Interviewer: The target is phage FluMu protein Com, from Streptomyces: MKRCPDCGETKPLNAFYSSQSHTSTTKTSAHCRECSRRRNREYRARNAEAITARRRAARQTPEGLRKSRDRDLRRHYGISLVDLERMIHAQENRCGICSDEFTSHKQTHVDHCHRTGSIRGILCATCNLMLGHAKDDQQRLLAAAQYLEPPSW

The starting minibinder is: MSREERRRALIEEYRKYERKFIRLYRELQRALESGSASKFEISFIEFELRYAYRKMRQIARKLQ

Backbone model:
Amino acid sequence: MKRCPDCGETKPLNAFYSSQSHTSTTKTSAHCRECSRRRNREYRARNAEAITARRRAARQTPEGLRKSRDRDLRRHYGISLVDLERMIHAQENRCGICSDEFTSHKQTHVDHCHRTGSIRGILCATCNLMLGHAKDDQQRLLAAAQYLEPPSW
Amino acid sequence: MSREERRRALIEEYRKYERKFIRLYRELQRALESGSASKFEISFIEFELRYAYRKMRQIARKLQ
């Protein structure tokens, strides 16, 4: 019989884990099996929460945000963040439609043909939304441009 | 800036993109003929060609 100091109960020796010593059969864990299992569960729970919190904080750093964007670009468009930066540079840091200068990379949108998957250009948020609302319909966009023409009188 | 100065600047800008377009077009043809260029390399050249072409068209409309 051995007293567990955690729960305070006196239990048979088989209610304790054996020590890893093969030279002594009387050497047992300090706490009973039940308390040892509870302590291990609580330890693993605290470590899981700490690991999750560390990973969340790392994702919010500048490096973490770049990695997240790189992953999203690869998944959705098959290009890297470096590839996107090369494309933006090739467009002189300007929207492919309106030619306005990009103020941040978060305001840059990859435009691609849904039919072929080819990348048409890099657009600002406004021009990207414009194409989306027009459903990529060229005739609708031409009609809209004609509608906006100033009167000749 | 005078009308003539503005027009000269537009022609200069047009020729800049025209030279870029011609260079990229030759580069694309060499990449296709070699058979060793990656799909991304070819796609990036085509992306650059489209941009240069759109700039040339945009400037040409301003010169009309």

Designer: Every structure and outcome here comes from computed predictions, not from measurements.

Interviewer: In the first trial, does F40H weaken or strengthen binding?

Designer: It is predicted to strengthen it. Phe40, in the binder's second helix, rests against target Asp83 and Met87. Histidine gives up Met87 but hydrogen-bonds to Asp83, and a polar ring plausibly suits that carboxylate better. Binder Lys55 also gains a hydrogen bond to target Ser99. This becomes the reference, the best design so far.

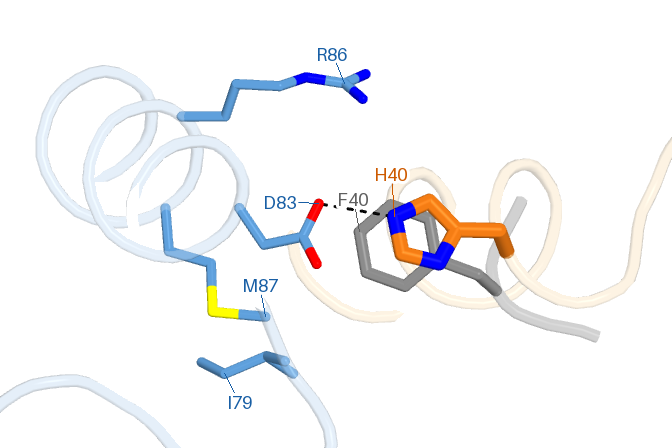
F40H near target Ile79, Asp83, Arg86 and Met87, with the old side chain gray, the new one orange and target residues blue. Each close-up shows one of several predicted models, with close polar atoms joined by dashes; only those that persist from model to model count as bonds in the text.

Interviewer: Does Y17F+Q64R reduce the binder's affinity?

Designer: No, predicted affinity seems steady, so the reference stays. Removing the hydroxyl from Tyr17, in the binder's first helix, ends its hydrogen bond to target Glu92, and binder Tyr51 loses its own bond to Glu92. Both look dispensable. Terminal position 64 has no lasting contact either way.

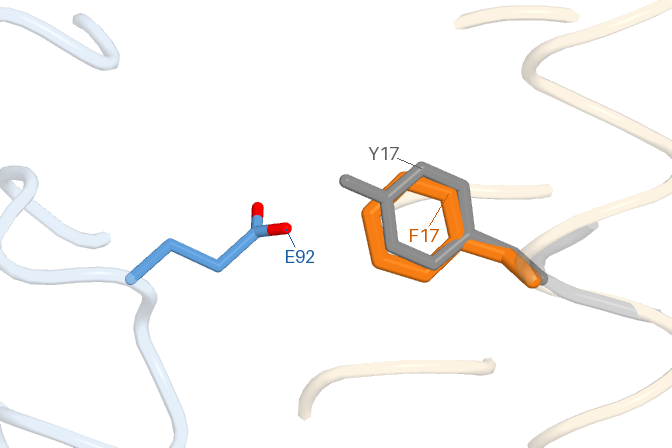
Y17F beside target Glu92.

Interviewer: Does F44Q+R54H push affinity up or down?

Designer: Far down in the prediction, with no reliable bound arrangement. In the reference's second helix, Phe44 lies against target Arg86 and Met87, while Arg54 hydrogen-bonds to the backbone of target Arg120. Glutamine offers less nonpolar surface and histidine less reach, so either could be responsible.

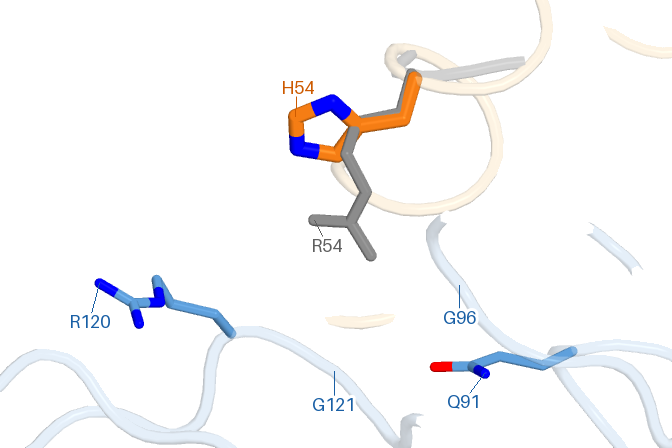
R54H, overlaid on the earlier design's pose, with target Gln91, Gly96, Arg120 and Gly121.

Interviewer: Were the binder to carry E48Q+Q58R+K62L+Q64R, how would it fare?

Designer: Likely better than the reference, and all four carry forward. Gln58, late in the second helix, only grazes a target loop, whereas the longer arginine hydrogen-bonds to Ser99 and the backbone of Gly96 and Ile97 there. Binder Phe44 gains target Ala90, though binder Lys55 lets go of Ser99. Position 48 still just brushes Ala90, and 62 and 64 hold nothing. Arg58 is a plausible contributor, but it isn't isolated.

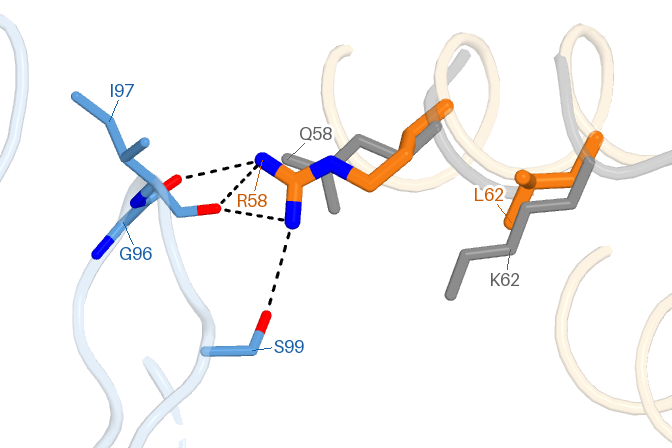
Q58R and K62L with target Gly96, Ile97 and Ser99.

Interviewer: Does K16R+R61W weaken or strengthen binding?

Designer: The prediction is stronger binding, and both mutations join the reference. Binder position 16, in the first helix, keeps its salt bridge to target Glu92, and position 61 has no stable contact before or after. Binder Lys55 regains target Ser99. Arginine's broad charged group may suit the glutamate, but the contacts don't clearly explain the gain.

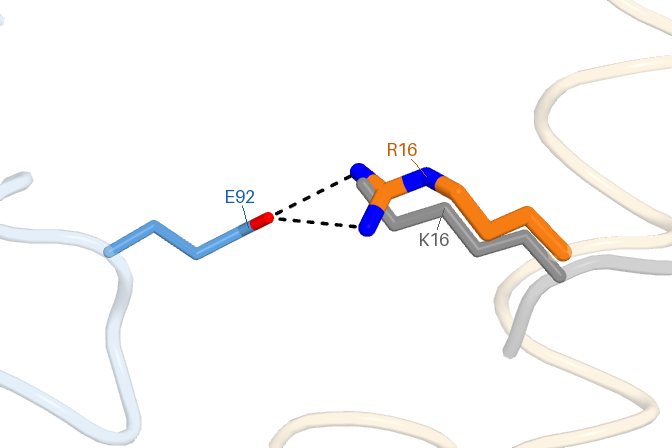
K16R beside target Glu92.

Interviewer: Does F44V reduce affinity?

Designer: Yes, predicted affinity falls sharply, and the binder finds no convincing placement. Its Phe44 covers target Arg86, Met87 and Ala90, along one helix. Valine is nonpolar too, but probably too short to span that surface, and it is less comfortable in a helix.

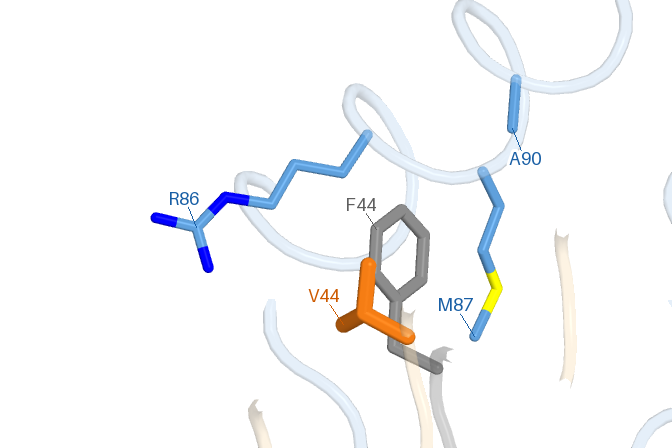
F44V with target Arg86, Met87 and Ala90.

Interviewer: What's your view on E41D+F44R+R54L+K55E, up or down?

Designer: Steeply down, as modelled, with no dependable complex. In the reference, binder Glu41 forms a salt bridge with target Arg86, and binder Arg54 and Lys55 hydrogen-bond to the target's Arg120 backbone and Ser99. Those side chains all change, while the ring at 44 becomes a positive charge near Arg86. That could be repulsive, though the blame can't be divided.

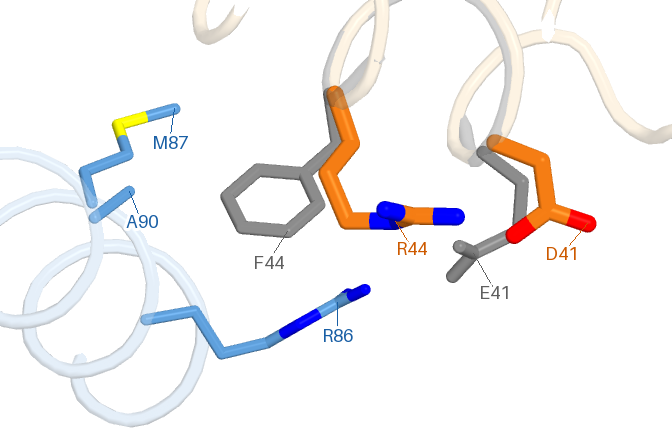
F44R and E41D, overlaid on the earlier design's pose, with target Arg86, Met87 and Ala90.

Interviewer: How would a binder with F44V+F47I+Q48F+R50Y fare?

Designer: Likely far worse than the reference, and its placement is uncertain. Binder Phe47, in the second helix, nestles against target Met87, Gln91, Ile119 and Gly121, and binder Arg50 hydrogen-bonds to the Ile119 backbone. F44V is already very damaging alone, so we learn little about replacing these or the peripheral Gln48.

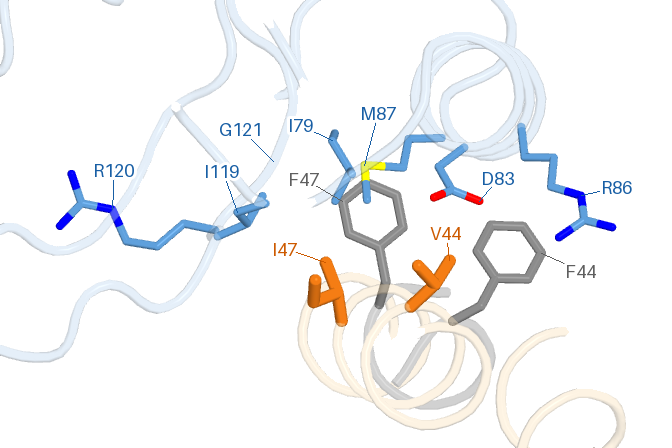
F47I and F44V with target Ile79, Asp83, Arg86, Met87, Ile119, Arg120 and Gly121.

Interviewer: Does E41D alone weaken or strengthen binding?

Designer: Neither; predicted binding is steady, and the reference keeps Glu41. The shorter aspartate loses the salt bridge to target Arg86, while binder Arg54 picks up packing against target Arg120. Either the bridge is worth little, as is common for exposed ones, or the new packing offsets it.

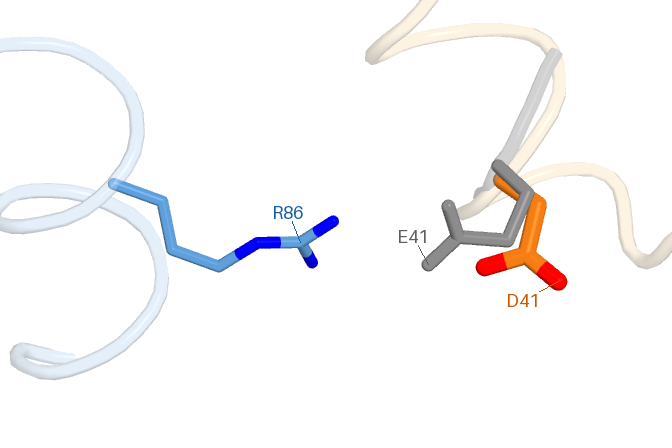
E41D beside target Arg86.

Interviewer: Does E41F+F44M+Q48K+R54K reduce affinity?

Designer: Yes, predicted affinity drops greatly. Binder Phe41 cannot bridge to target Arg86, and Met44 keeps target Arg86 and Met87 but misses Ala90, which Lys48 now touches. Lys54 loses arginine's bond to the target Arg120 backbone. Binder Tyr17 and Tyr51 also lose contacts with target Glu92. Since the bridge seems expendable, I suspect positions 44 and 54.

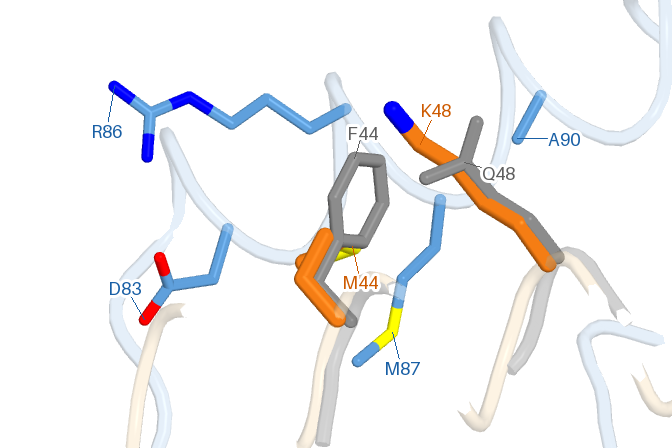
F44M and Q48K with target Asp83, Arg86, Met87 and Ala90.

Interviewer: Would you say F44Y pushes affinity up or down?

Designer: Down, by the prediction. The binder's new tyrosine hydrogen-bonds to the target Arg86 backbone and still lies against Arg86 and Ala90, but leaves Met87. Binder Phe47 gains Ala90. Accommodating the hydroxyl may shift the ring, costing more in nonpolar packing than the bond returns.

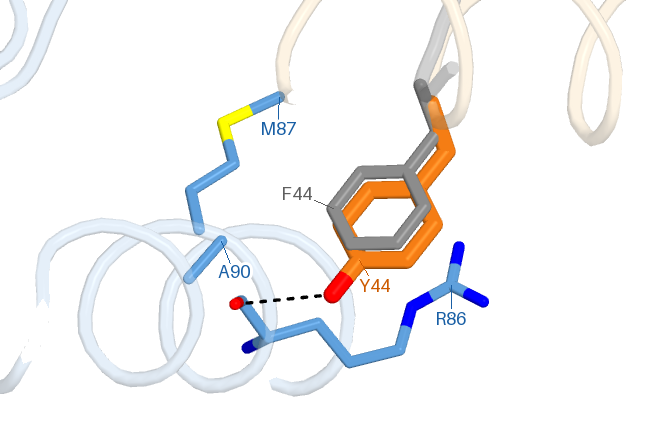
F44Y with target Arg86, Met87 and Ala90.

Interviewer: Were the binder to carry E27K+Y51F+L62K+R64Q, how would it compare?

Designer: Likely much worse than the reference. Binder Tyr51, in the second helix, rests on target Gln91 and hydrogen-bonds to its backbone and to Glu92. Phenylalanine keeps only the packing. Binder positions 27 and 62 make no lasting contact, and 64 loses only a glancing one with target Glu149, so the missing hydroxyl is the likeliest cause.

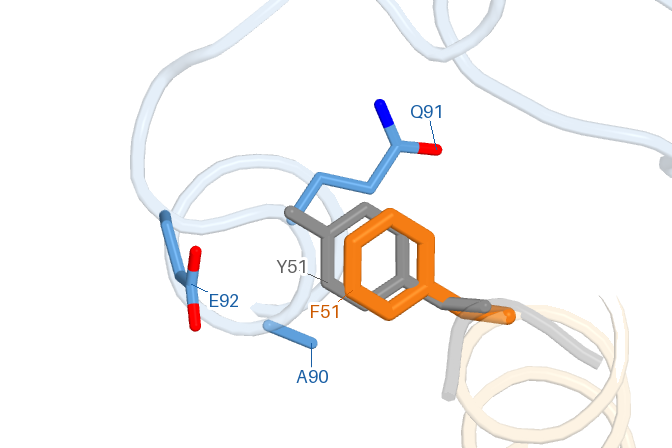
Y51F with target Ala90, Gln91 and Glu92.

Interviewer: Does R16W+F47Y+R50M+Y51D weaken or strengthen binding?

Designer: It is predicted to weaken it severely, leaving no credible bound arrangement. The binder gives up the arginines that engage target Glu92 and the Ile119 backbone. It also adds a hydroxyl to the closely packed ring at 47 and puts a negative charge at 51, near Glu92. Any of these could hurt.

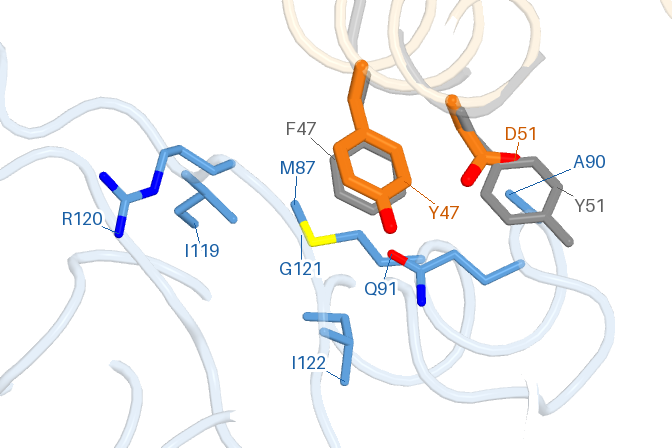
F47Y and Y51D, overlaid on the earlier design's pose, with target Met87, Ala90, Gln91 and Ile119 through Ile122.

Interviewer: Does Y51M+R64N reduce affinity?

Designer: Yes, the computed decrease is large. Binder Met51 still lies against target Gln91 but lacks tyrosine's hydrogen bonds, while position 64 loses only its faint touch on target Glu149. As with phenylalanine, packing alone seems insufficient at 51, though both variants also change 64.

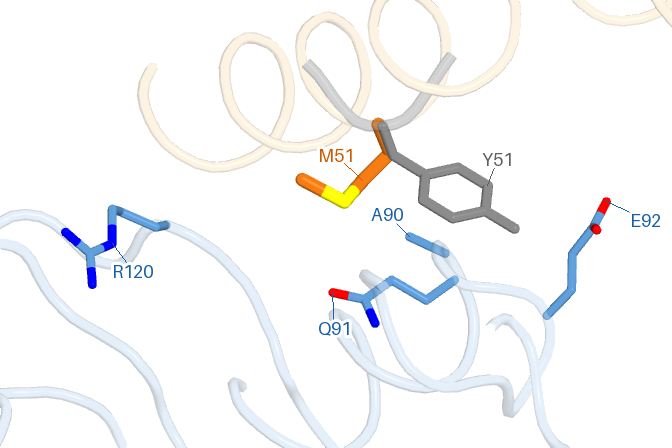
Y51M with target Ala90, Gln91, Glu92 and Arg120.

Interviewer: And Y17F+K55Q, up or down?

Designer: Up, in the prediction, making this the new reference. Binder Gln55 keeps lysine's hydrogen bond to target Ser99 without the charge. Phe17 only skims target Glu92, binder Tyr51 loses its bond to Glu92, and binder Glu13 now sits near that like charge. These contacts don't explain the gain. Y17F made little difference earlier, which hints at K55Q, but the background differs.

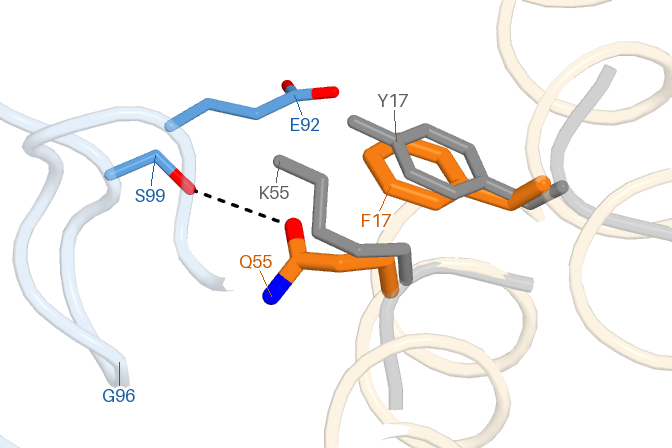
K55Q and Y17F with target Glu92, Gly96 and Ser99.

Interviewer: How would K20R+F44Y+F47M+R58N fare?

Designer: Likely far worse than the reference. Binder position 20, in the first helix, keeps its salt bridge to target Glu92. Tyr44 again bonds to the target Arg86 backbone, this time losing Ala90. Met47 retains only target Met87, and the short Asn58 loses target Ser99. F44Y is unfavorable alone, and the other losses probably add to it.

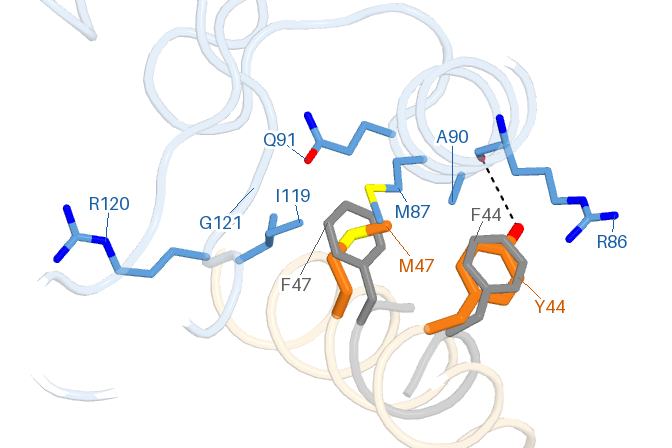
F47M and F44Y with target Arg86, Met87, Ala90, Gln91, Ile119, Arg120 and Gly121.

Interviewer: Does F47M+Y51M weaken or strengthen binding?

Designer: It weakens predicted binding a great deal. Binder Met47 holds target Met87 but loses Gln91, Ile119 and Gly121, and Met51 packs without bonding to the Gln91 backbone. Binder Phe44 loses target Ala90, and binder Arg50 its bond to the Ile119 backbone, although binder Lys20 gains one to the Ala90 backbone. Flexible methionines apparently cannot stand in for this pair of rings.

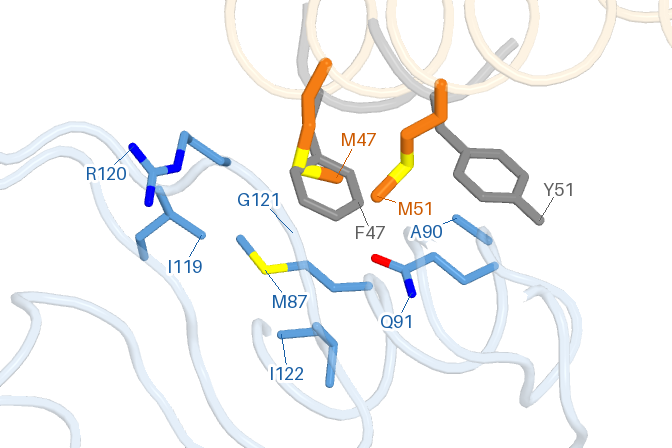
F47M and Y51M with target Met87, Ala90, Gln91 and Ile119 through Ile122.

Interviewer: Does R3P+E12R reduce affinity?

Designer: No, predicted affinity holds about level, and the reference stands. Both positions lie in the binder's first helix, without lasting target contact before or after. Binder Glu13 is no longer close to target Glu92, with no evident benefit. Proline may be tolerated because it sits at the helix's start.

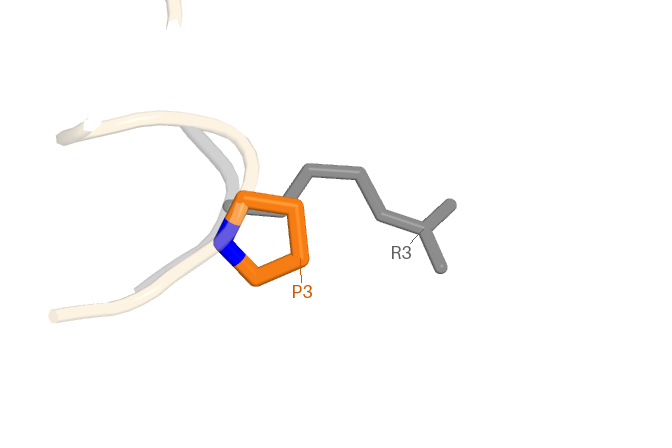
R3P, with no target residue close enough to be drawn.

Interviewer: Do you expect F17Y+F44M to push affinity up or down?

Designer: Down, by a wide predicted margin. Binder Tyr17 restores its hydrogen bond to target Glu92, but Met44 loses target Ala90, and binder Phe47 slips off target Ile119. Earlier references do well with Tyr17, so losing the ring at 44 is the more probable cause.

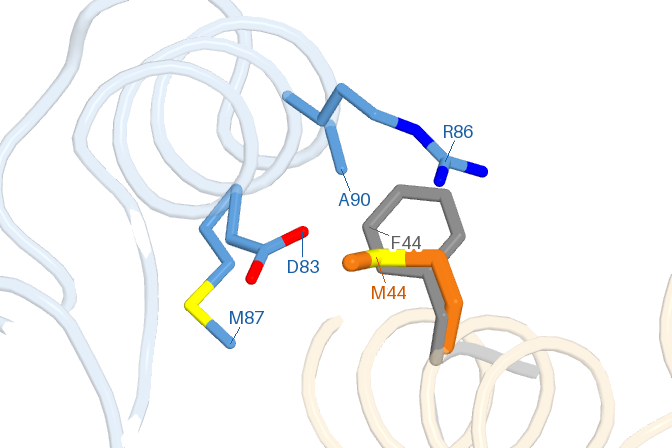
F44M with target Asp83, Arg86, Met87 and Ala90.

Interviewer: Which design comes out best overall?

Designer: The reference carrying K16R+Y17F+F40H+E48Q+K55Q+Q58R+R61W+K62L+Q64R. It is predicted to bind far better than the start, with a confidently modelled interface.

Its sequence is: MSREERRRALIEEYRRFERKFIRLYRELQRALESGSASKHEISFIEFQLRYAYRQMRRIAWLLR

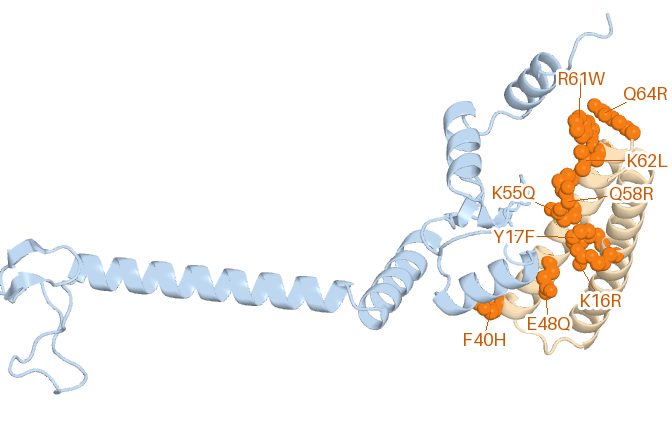
The final complex, with the target pale blue, the binder pale orange and side chains that differ from the start as orange spheres.

Interviewer: What does this target want from a binder?

Designer: The predictions favor an aromatic core along the binder's second helix. That means phenylalanine at 44 over target Arg86, Met87 and Ala90, phenylalanine at 47 against Met87, Gln91, Ile119 and Gly121, and tyrosine at 51 bonding to the Gln91 backbone. The evidence is firmest at 44, where single mutations isolate the effect.

Around that core, they favor histidine at 40 for target Asp83, arginines at 50 and 54 for the Ile119 and Arg120 backbones, and Gln55 and Arg58 for Ser99. Positive side chains at binder positions 16 and 20 pair with target Glu92. Apart from histidine, these preferences rest on contacts and combined mutations.

Binder position 41's salt bridge and the tyrosine bonds to Glu92 appear optional. What the predictions disfavor is shrinking the core rings, replacing them with flexible or charged side chains, adding a hydroxyl at 44 or removing the one at 51.